The target was the Tetracyclin repressor-like C-terminal domain-containing protein from Cytophagia.

Target sequence, possibly a single domain: MEKEAKSPKAKTGAKKPQSADIRAKYKDHVLENGAAPSSFFLFAKSLKLKEEDLYEFYNSFESIEKGIWHDFVNSTIQAIESEKVYEEYSVREKLLAFYYTLIEELKRNRSYILWQMQAVKHPTTTPYFLKAFKSEFLSWANNLVIEGKDTDEIANRPFISDRYGEAMWVQTLFILNFWHKDESKGFEKTDAAIEKAVNLAFDLMGRGAVDSLLDLAKFIYQSKKEA

Starting nanobody, numbered sequentially like the target: EVQLVESGGGTVQPGGSLRLSCEVSGTGFHIYGAGWDRQAPGKQRELVATIIADGYTDYADSVKGRFAISRDKDKNTVYLEMNNLKPEDTAVYYCDVRFYDFSRRGPLHSWGQGTQVTVSS

This is the structural model for those sequences.
Amino acid sequence: MEKEAKSPKAKTGAKKPQSADIRAKYKDHVLENGAAPSSFFLFAKSLKLKEEDLYEFYNSFESIEKGIWHDFVNSTIQAIESEKVYEEYSVREKLLAFYYTLIEELKRNRSYILWQMQAVKHPTTTPYFLKAFKSEFLSWANNLVIEGKDTDEIANRPFISDRYGEAMWVQTLFILNFWHKDESKGFEKTDAAIEKAVNLAFDLMGRGAVDSLLDLAKFIYQSKKEA
Amino acid sequence: EVQLVESGGGTVQPGGSLRLSCEVSGTGFHIYGAGWDRQAPGKQRELVATIIADGYTDYADSVKGRFAISRDKDKNTVYLEMNNLKPEDTAVYYCDVRFYDFSRRGPLHSWGQGTQVTVSS
């Protein structure tokens, strides 16, 4: 069975565009013109749709952009979870696999992403076009934290560990911002940044000297109390 | 460690077809990309086809419409279906796997030993 990764060109006249066709047309328009389409009416016309039919899919250009970015994260998660060996990975390895796969996905769309990222001024604030991406990521990442606590890869620290998914989101923003500015051959610096950031995150979330110190302090306190 | 076993090369008449296989084995890594390169005698090595983890494929202009790359995730094998072969397709074909080794820093590449494809006119 032959498969092509490109969106198929819609056959004229007989086939109604799907949401993926709309997102592809929007990306093409932005790349060809350097800007979003001038009106929703004209964009619908270019898809051979009535404007009201386009509204069945999207309410605005911003919602199309949210859909494009949501597709990046959804495709990444589906790709890594489809691997037979994925369930054998540690949670650290699952997070590494996610970032490496995400960057490979983003590389194919770099010109569009550079255009979109031009307006980002505050790297710690989630841009509007990442809101659906963030929601999907947090759902996945929070499950990863639960798994890590169950496997003892992530220390259970009341009131702190419930926030680890959100901390991973900040790391994700860092990686995206690092990658879109990366001028190295093959984005080798981004690959290194991913490894270093993930290793740091697990050094902080996992068992370490801080937990050993707390165990020792607890033992000393309990020993004095029982004396 | 990553190990690559290539197969499927051979001699074929113009217009014929071949299917190359690259079986990837080992543990402790995540594959994020695979592909096929080729090198004809006296020529520079060239990229023929790539496939990435989400199934997206890309091809050199000289092979578009004739070659198809695919991956069987259950067998961890990368395939190159080569159709309507031409004498200029004669080359040694190398499997290229890109991966991250979880025990070491940084990305790694691995190439196979190569398999000869000959299209005799």

Every structure and binding effect described here was predicted by computation, and none was measured.

The first candidate combined His30Tyr in the binder's CDR1 with Arg105Asn and Gly106Arg in CDR3, and it ranked better than the starting design. His30 had rested against the target's Tyr89 and Ala97, hydrogen bonding to Tyr89 and Thr101. The larger tyrosine gave up the bond to Tyr89, kept the rest, and also reached Ile80 and Glu83.

In CDR3, the backbone hydrogen bonds to target Glu195 disappeared, as did the positive charge that Arg105 had held near target Lys196. Asn105 bonded to target Arg92, while Arg106 found no lasting partner. Elsewhere, binder Arg98 gained a salt bridge to target Glu104, and binder Tyr100 traded target Asp191 for Leu96. Fuller packing and reduced repulsion may both have helped, but no replacement could be credited alone. All three were carried into the new incumbent.

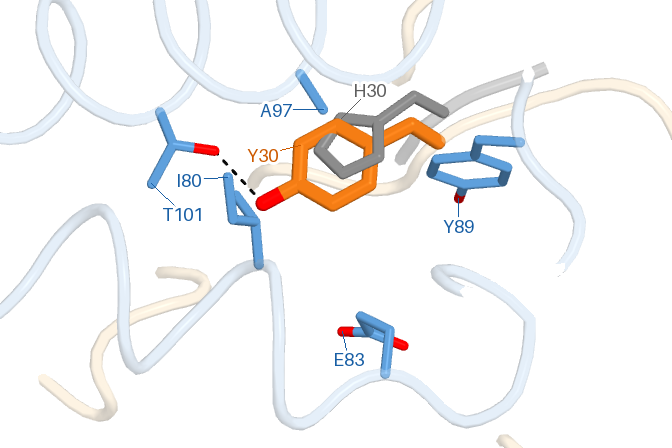
His30Tyr beside target Ile80, Glu83, Tyr89, Ala97 and Thr101, with the old side chain gray, the new one orange and target residues blue. In every panel, a dashed line is a polar contact in that particular model; the text follows the consensus of the predictions, so the two can differ.

With Tyr30Asp, Tyr56Lys and Phe102Tyr, the second candidate ranked far worse than the incumbent. It could not be placed reliably on the target, so only the old contacts offered clues. Tyr56 in CDR2 had lain against target Arg108, and Phe102 in CDR3 against target Tyr89, Glu93 and Leu96. A lysine near Arg108 and an aspartate near target Glu83 could each have introduced repulsion.

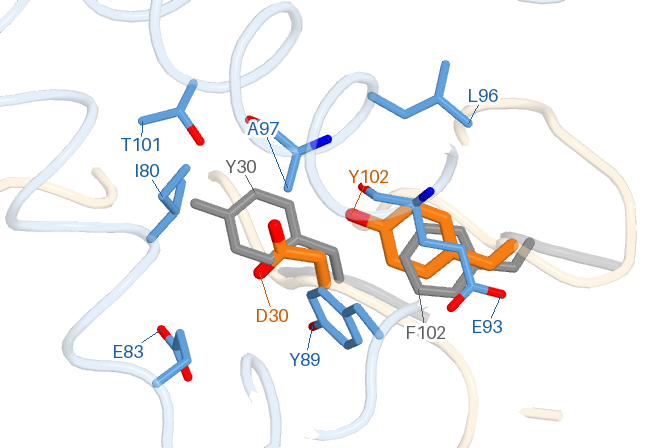
Tyr30Asp and Phe102Tyr, laid onto the earlier pose, with target Ile80, Glu83, Tyr89, Glu93, Leu96, Ala97 and Thr101.

Tyr30Phe, Tyr56Arg and Asn105Ile came next, and the calculation strongly disfavored them. No dependable complex emerged. Phenylalanine and isoleucine lacked the polar groups needed for the side-chain hydrogen bonds to target Thr101 and Arg92, and Arg56 would have faced the like-charged target Arg108. Any of these might have contributed.

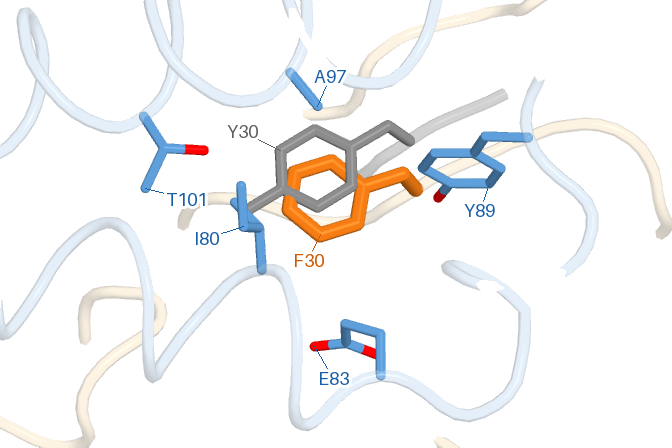
Tyr30Phe among target Ile80, Glu83, Tyr89, Ala97 and Thr101.

The single CDR3 replacement Tyr100Arg gave a far poorer predicted binder. The binder's Tyr100 had packed against Leu96 and the target's own Tyr100, which lay a helical turn apart. The candidate's position was too uncertain to interpret, but a flexible, charged side chain was probably a poor substitute for a ring on this largely hydrophobic patch.

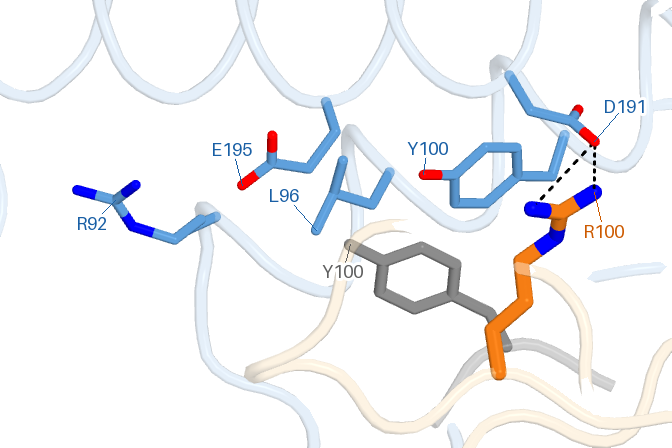
Tyr100Arg near target Arg92, Leu96, Tyr100, Asp191 and Glu195.

A candidate carrying Phe29Tyr, Ala53Tyr and Asn105His underperformed in silico. Binder residue 29 kept its hydrogen bond to target Tyr89, which ran through the backbone. In CDR2, Ala53 had grazed target Ala79 and Thr101, and the much larger tyrosine still only brushed Ala79 and Glu83. His105 exchanged the hydrogen bond to target Arg92 for packing against Glu195. The added bulk apparently bought little, though the source of the decline remained unresolved.

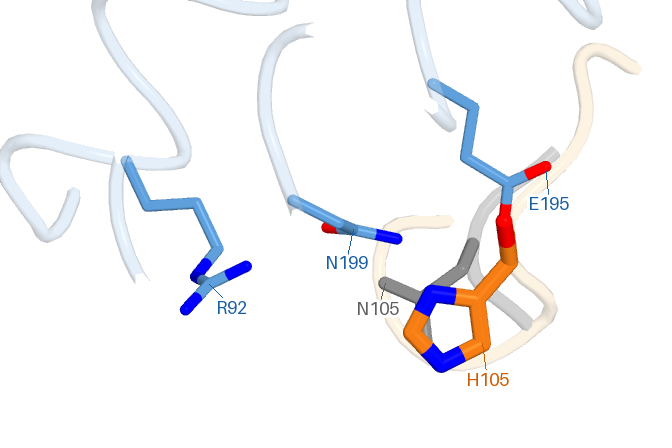
Asn105His with target Arg92, Glu195 and Asn199.

Together, Tyr56Gly, Tyr100Leu and Phe102Tyr were predicted to be highly damaging. Glycine left little contact with target Arg108, leucine retained the target's Leu96 and Tyr100, and Tyr102 lost target Leu96. The effects spread: binder Ile52 and Thr57 picked up Arg108, but Asp54 lost its salt bridge to it, and Phe29 and Tyr30 lost contacts with target Tyr89 and Ile80, respectively. Removing two rings and making another more polar may have loosened the whole fit.

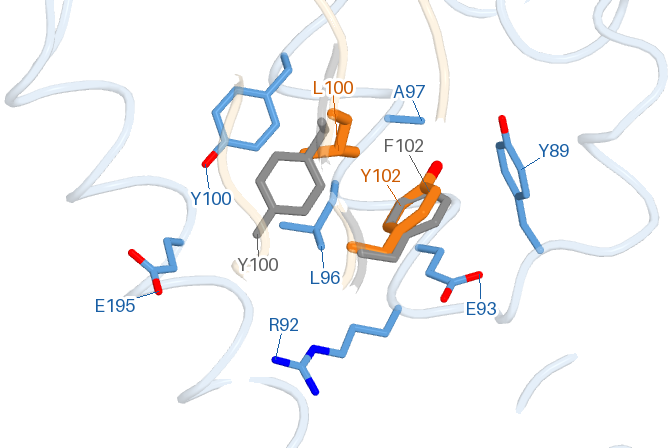
Phe102Tyr and Tyr100Leu with target Tyr89, Arg92, Glu93, Leu96, Ala97, Tyr100 and Glu195.

Tyr30Phe was then tried alone, and it ranked worse than the incumbent. The ring stayed against target Tyr89 and Ala97, but without the hydroxyl it lost the hydrogen bond to Thr101 and the contacts with Ile80 and Glu83. A new contact between binder Ile52 and target Glu105 did not compensate. This comparison isolated the hydroxyl, and suggested that it both supplied a bond and helped to seat the ring.

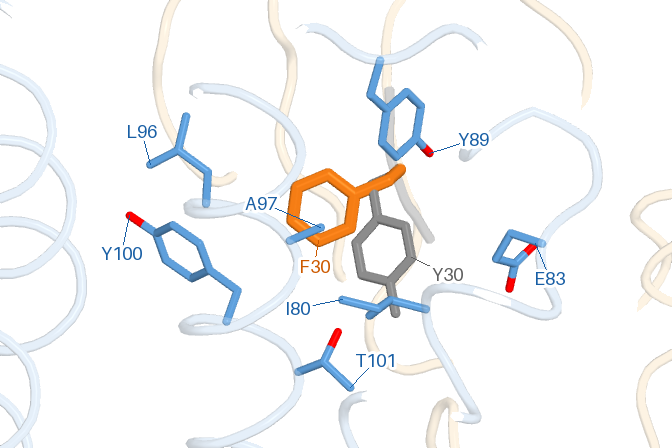
Tyr30Phe surrounded by target Ile80, Glu83, Tyr89, Leu96, Ala97, Tyr100 and Thr101.

The eighth candidate, with Tyr30Asp, Ala53Val and Asn105Gln, underperformed in silico by a wide margin. Its binding geometry was unresolved. Aspartate would have put a short, charged group where tyrosine had covered target Ile80, Tyr89 and Ala97, and stripping water from a carboxylate is costly. That was a plausible cause, although the branched valine and longer glutamine could not be excluded.

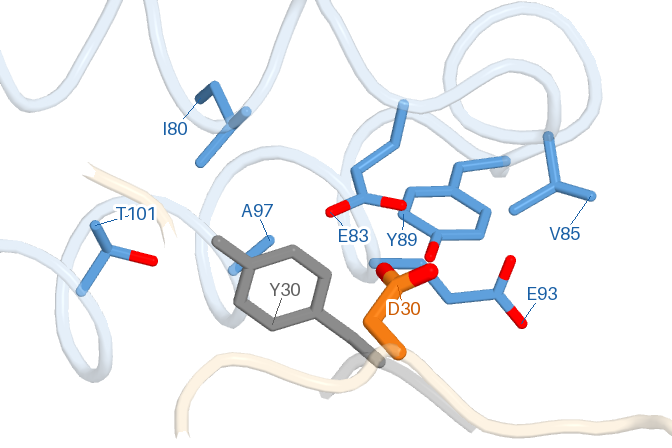
Tyr30Asp, superposed on the earlier pose, with target Ile80, Glu83, Val85, Tyr89, Glu93, Ala97 and Thr101.

Gly28Ser, a lone replacement in CDR1, was predicted to be advantageous. Neither glycine nor serine made a persistent contact with the target, so the contacts did not explain the gain. Serine allows fewer backbone conformations and might have steadied the loop carrying Tyr30, but that was conjecture. Ser28 became part of the incumbent.

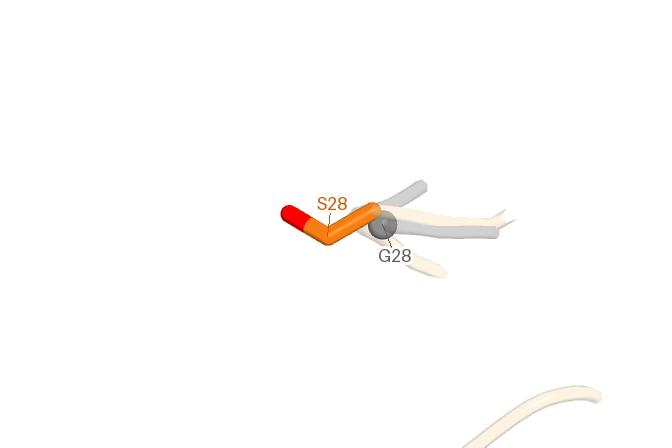
Gly28Ser, with no target residue near enough to be drawn.

Tyr30His restored the starting residue at that position, and the result was a poorer predicted binder than the new incumbent. Histidine hydrogen bonded to target Tyr89 and Thr101 and packed against Ile80, Tyr89 and Ala97, but missed Glu83. Binder Asp74 also gained contact with target Lys84. Taken with the phenylalanine result, this suggested that the site preferred tyrosine's combination of reach and a polar tip.

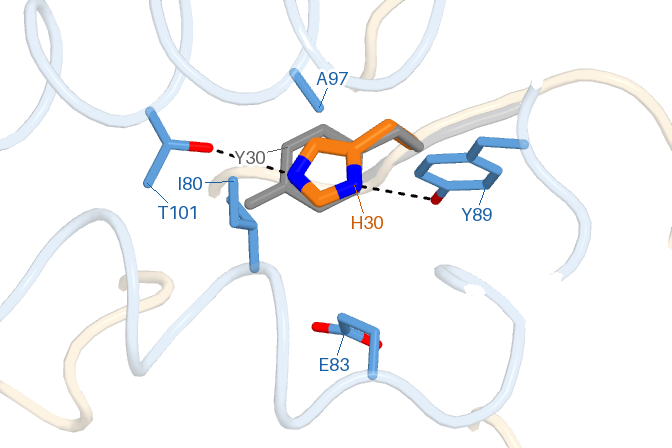
Tyr30His against target Ile80, Glu83, Tyr89, Ala97 and Thr101.

The combination of Tyr30Thr, Tyr56Glu and Asn105Ala ranked far worse. It yielded no trustworthy model of the complex. Threonine was probably too short to span the space from target Ile80 to Thr101, and any attraction between Glu56 and target Arg108 failed to rescue the candidate. Asn105 had only skimmed target Arg92 and Glu195 in this incumbent, making the two missing rings the likelier causes.

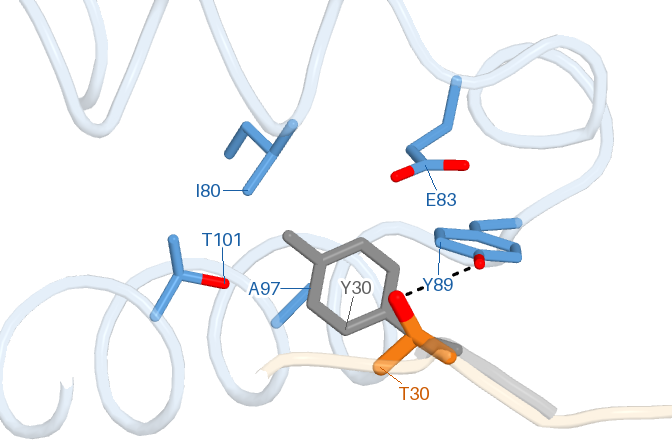
Tyr30Thr facing target Ile80, Glu83, Tyr89, Ala97 and Thr101.

Another candidate introduced Phe29Leu, Tyr30Met and Ile52Lys, and was heavily disfavored by the calculation. Its placement was again unreliable. Methionine offered hydrophobic bulk without the hydroxyl that had engaged target Thr101, and leucine may have reshaped CDR1. In CDR2, Ile52 had leaned on target Glu104, so lysine might have seemed complementary, but its own effect could not be separated out.

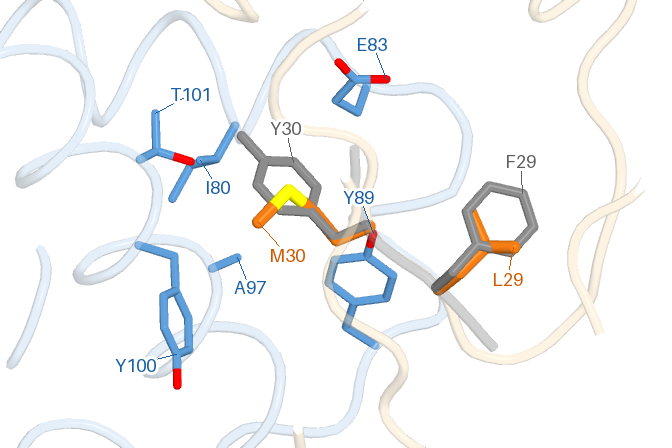
Tyr30Met and Phe29Leu with target Ile80, Glu83, Tyr89, Ala97, Tyr100 and Thr101.

Ile52Leu, Arg98Met and Asn105Thr were jointly predicted to be damaging. Binder residue 52 moved from target Glu104 to Arg108, and Thr105 settled against target Glu195. In CDR3, neutral methionine could not reproduce Arg98's salt bridge to Glu104 and held no stable contact. Losing both of these interactions with Glu104 was a reasonable explanation.

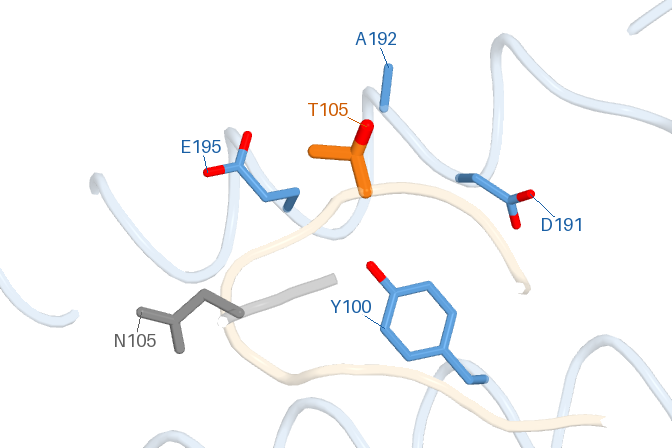
Asn105Thr, with the old binder laid onto the new pose, near target Tyr100, Asp191, Ala192 and Glu195.

The fourteenth candidate brought together Arg98Ser, Tyr100Arg and Asn105Val, and was a much poorer predicted binder. Arg100 formed a salt bridge with target Asp191 and still touched target Tyr100, while Val105 met target Asp191, Ala192 and Glu195. However, the nanobody shifted. Its residues 52 and 98 lost target Glu104, residue 100 lost Leu96, Tyr30 lost Ala97, and Tyr32 lost target Tyr100. The new contacts apparently could not replace those along the original helical face.

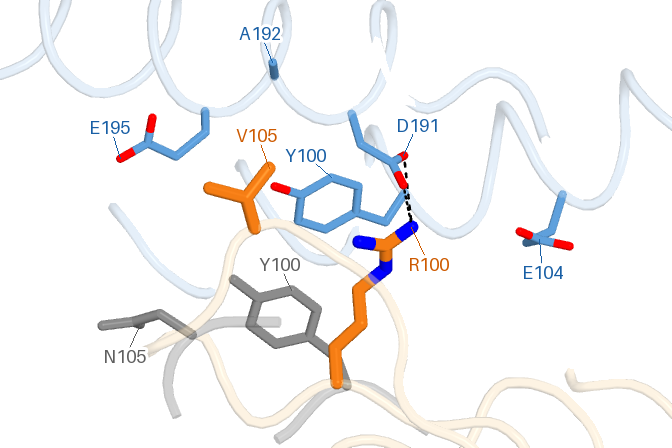
Asn105Val and Tyr100Arg, with the old binder superposed on the new pose, beside target Tyr100, Glu104, Asp191, Ala192 and Glu195.

On its own, Phe102Trp ranked far worse than the incumbent. Tryptophan touched the same target residues as phenylalanine: Tyr89, Glu93 and Leu96. The differences lay farther away, where binder Tyr30 lost target Ile80 and Asp54 lost its salt bridge to target Arg108, although Asp74 gained one to target Lys84. The larger ring may have nudged the other loops out of position.

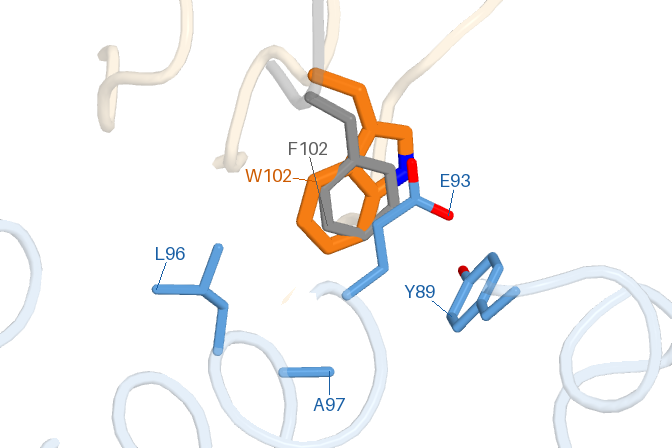
Phe102Trp beside target Tyr89, Glu93, Leu96 and Ala97.

Tyr56Phe removed a hydroxyl from CDR2, and the calculation disfavored it sharply. The ring left target Arg108 for Ser75. Binder Asp54 no longer sat by target Glu105 and Arg108, and Tyr30 lost target Ile80, while Ala53 packed against target Ala79 and Thr57 gained a backbone hydrogen bond to Arg108. The hydroxyl had shown no hydrogen bond to the target, so the size of the penalty was not fully explained; it may have helped orient the ring in polar surroundings.

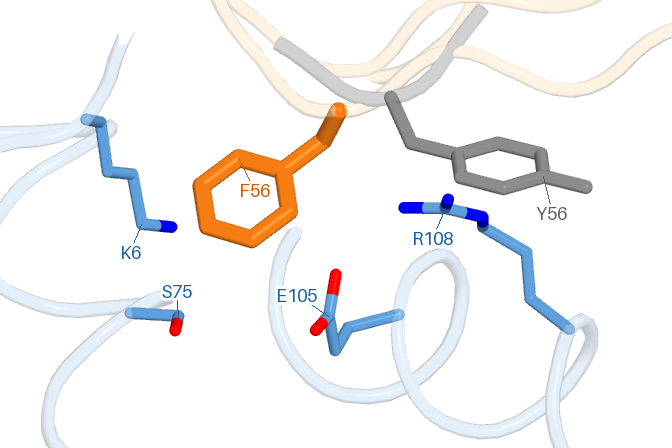
Tyr56Phe with target Lys6, Ser75, Glu105 and Arg108.

Asp54Ser, also in CDR2, outperformed the incumbent in silico. Aspartate had formed a salt bridge with target Arg108 while sitting close to the negatively charged Glu105. Serine surrendered the bridge and hydrogen bonded to Glu105 instead. Turning a repulsion into a bond probably outweighed the lost attraction, which also cautioned against blaming earlier setbacks on that bridge alone. The replacement was kept.

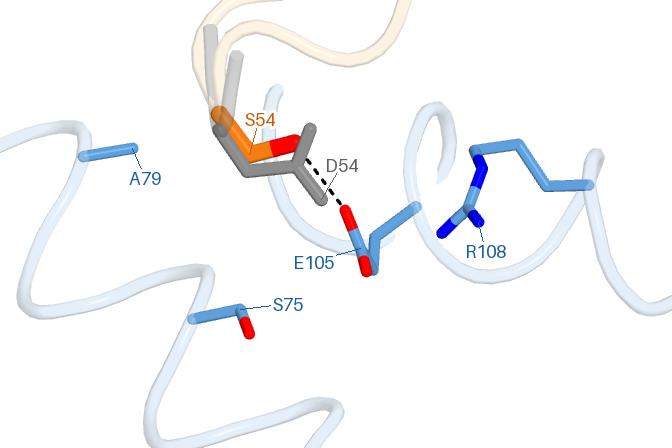
Asp54Ser with target Ser75, Ala79, Glu105 and Arg108.

That candidate was the best overall and a far better predicted binder than the start, with a confidently modelled interface. It carried Gly28Ser, His30Tyr, Asp54Ser, Arg105Asn and Gly106Arg.

Final nanobody: EVQLVESGGGTVQPGGSLRLSCEVSGTSFYIYGAGWDRQAPGKQRELVATIIASGYTDYADSVKGRFAISRDKDKNTVYLEMNNLKPEDTAVYYCDVRFYDFSRNRPLHSWGQGTQVTVSS

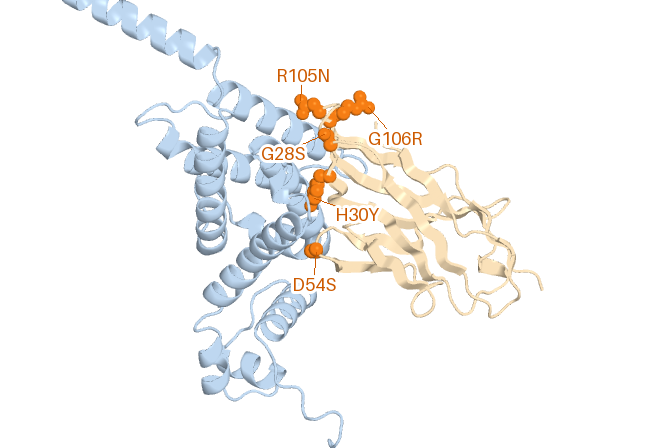
The whole final complex, with the target pale blue, the binder pale orange and side chains that differ from the start as orange spheres.

Against this target, the predictions favored aromatic side chains of particular size and polarity. Binder position 30 did best with tyrosine, covering target Ile80, Glu83, Tyr89 and Ala97 and bonding to Thr101. Position 56 suited tyrosine against target Arg108, position 100 tyrosine against target Leu96 and Tyr100, and position 102 phenylalanine against target Tyr89, Glu93 and Leu96.

Around these rings, the favored design complemented the target's acidic residues. Neutral Ser54 bonded to Glu105, Arg98 paired with Glu104 alongside packing from Tyr32 and Ile52, and the framework's Arg71 and Lys73, which were never varied, paired with Glu83. Binder Ser28 helped without a steady contact, whereas Asn105, which ended up bonded to target Asn199, and Arg106 were never tested alone.

The calculations argued against changing binder Tyr30 or Tyr56 even to phenylalanine, enlarging Phe102 to tryptophan, or exchanging interface rings for charged or small side chains. They favored preserving the aromatic fit and choosing each surrounding polar residue to suit all of its charged neighbors.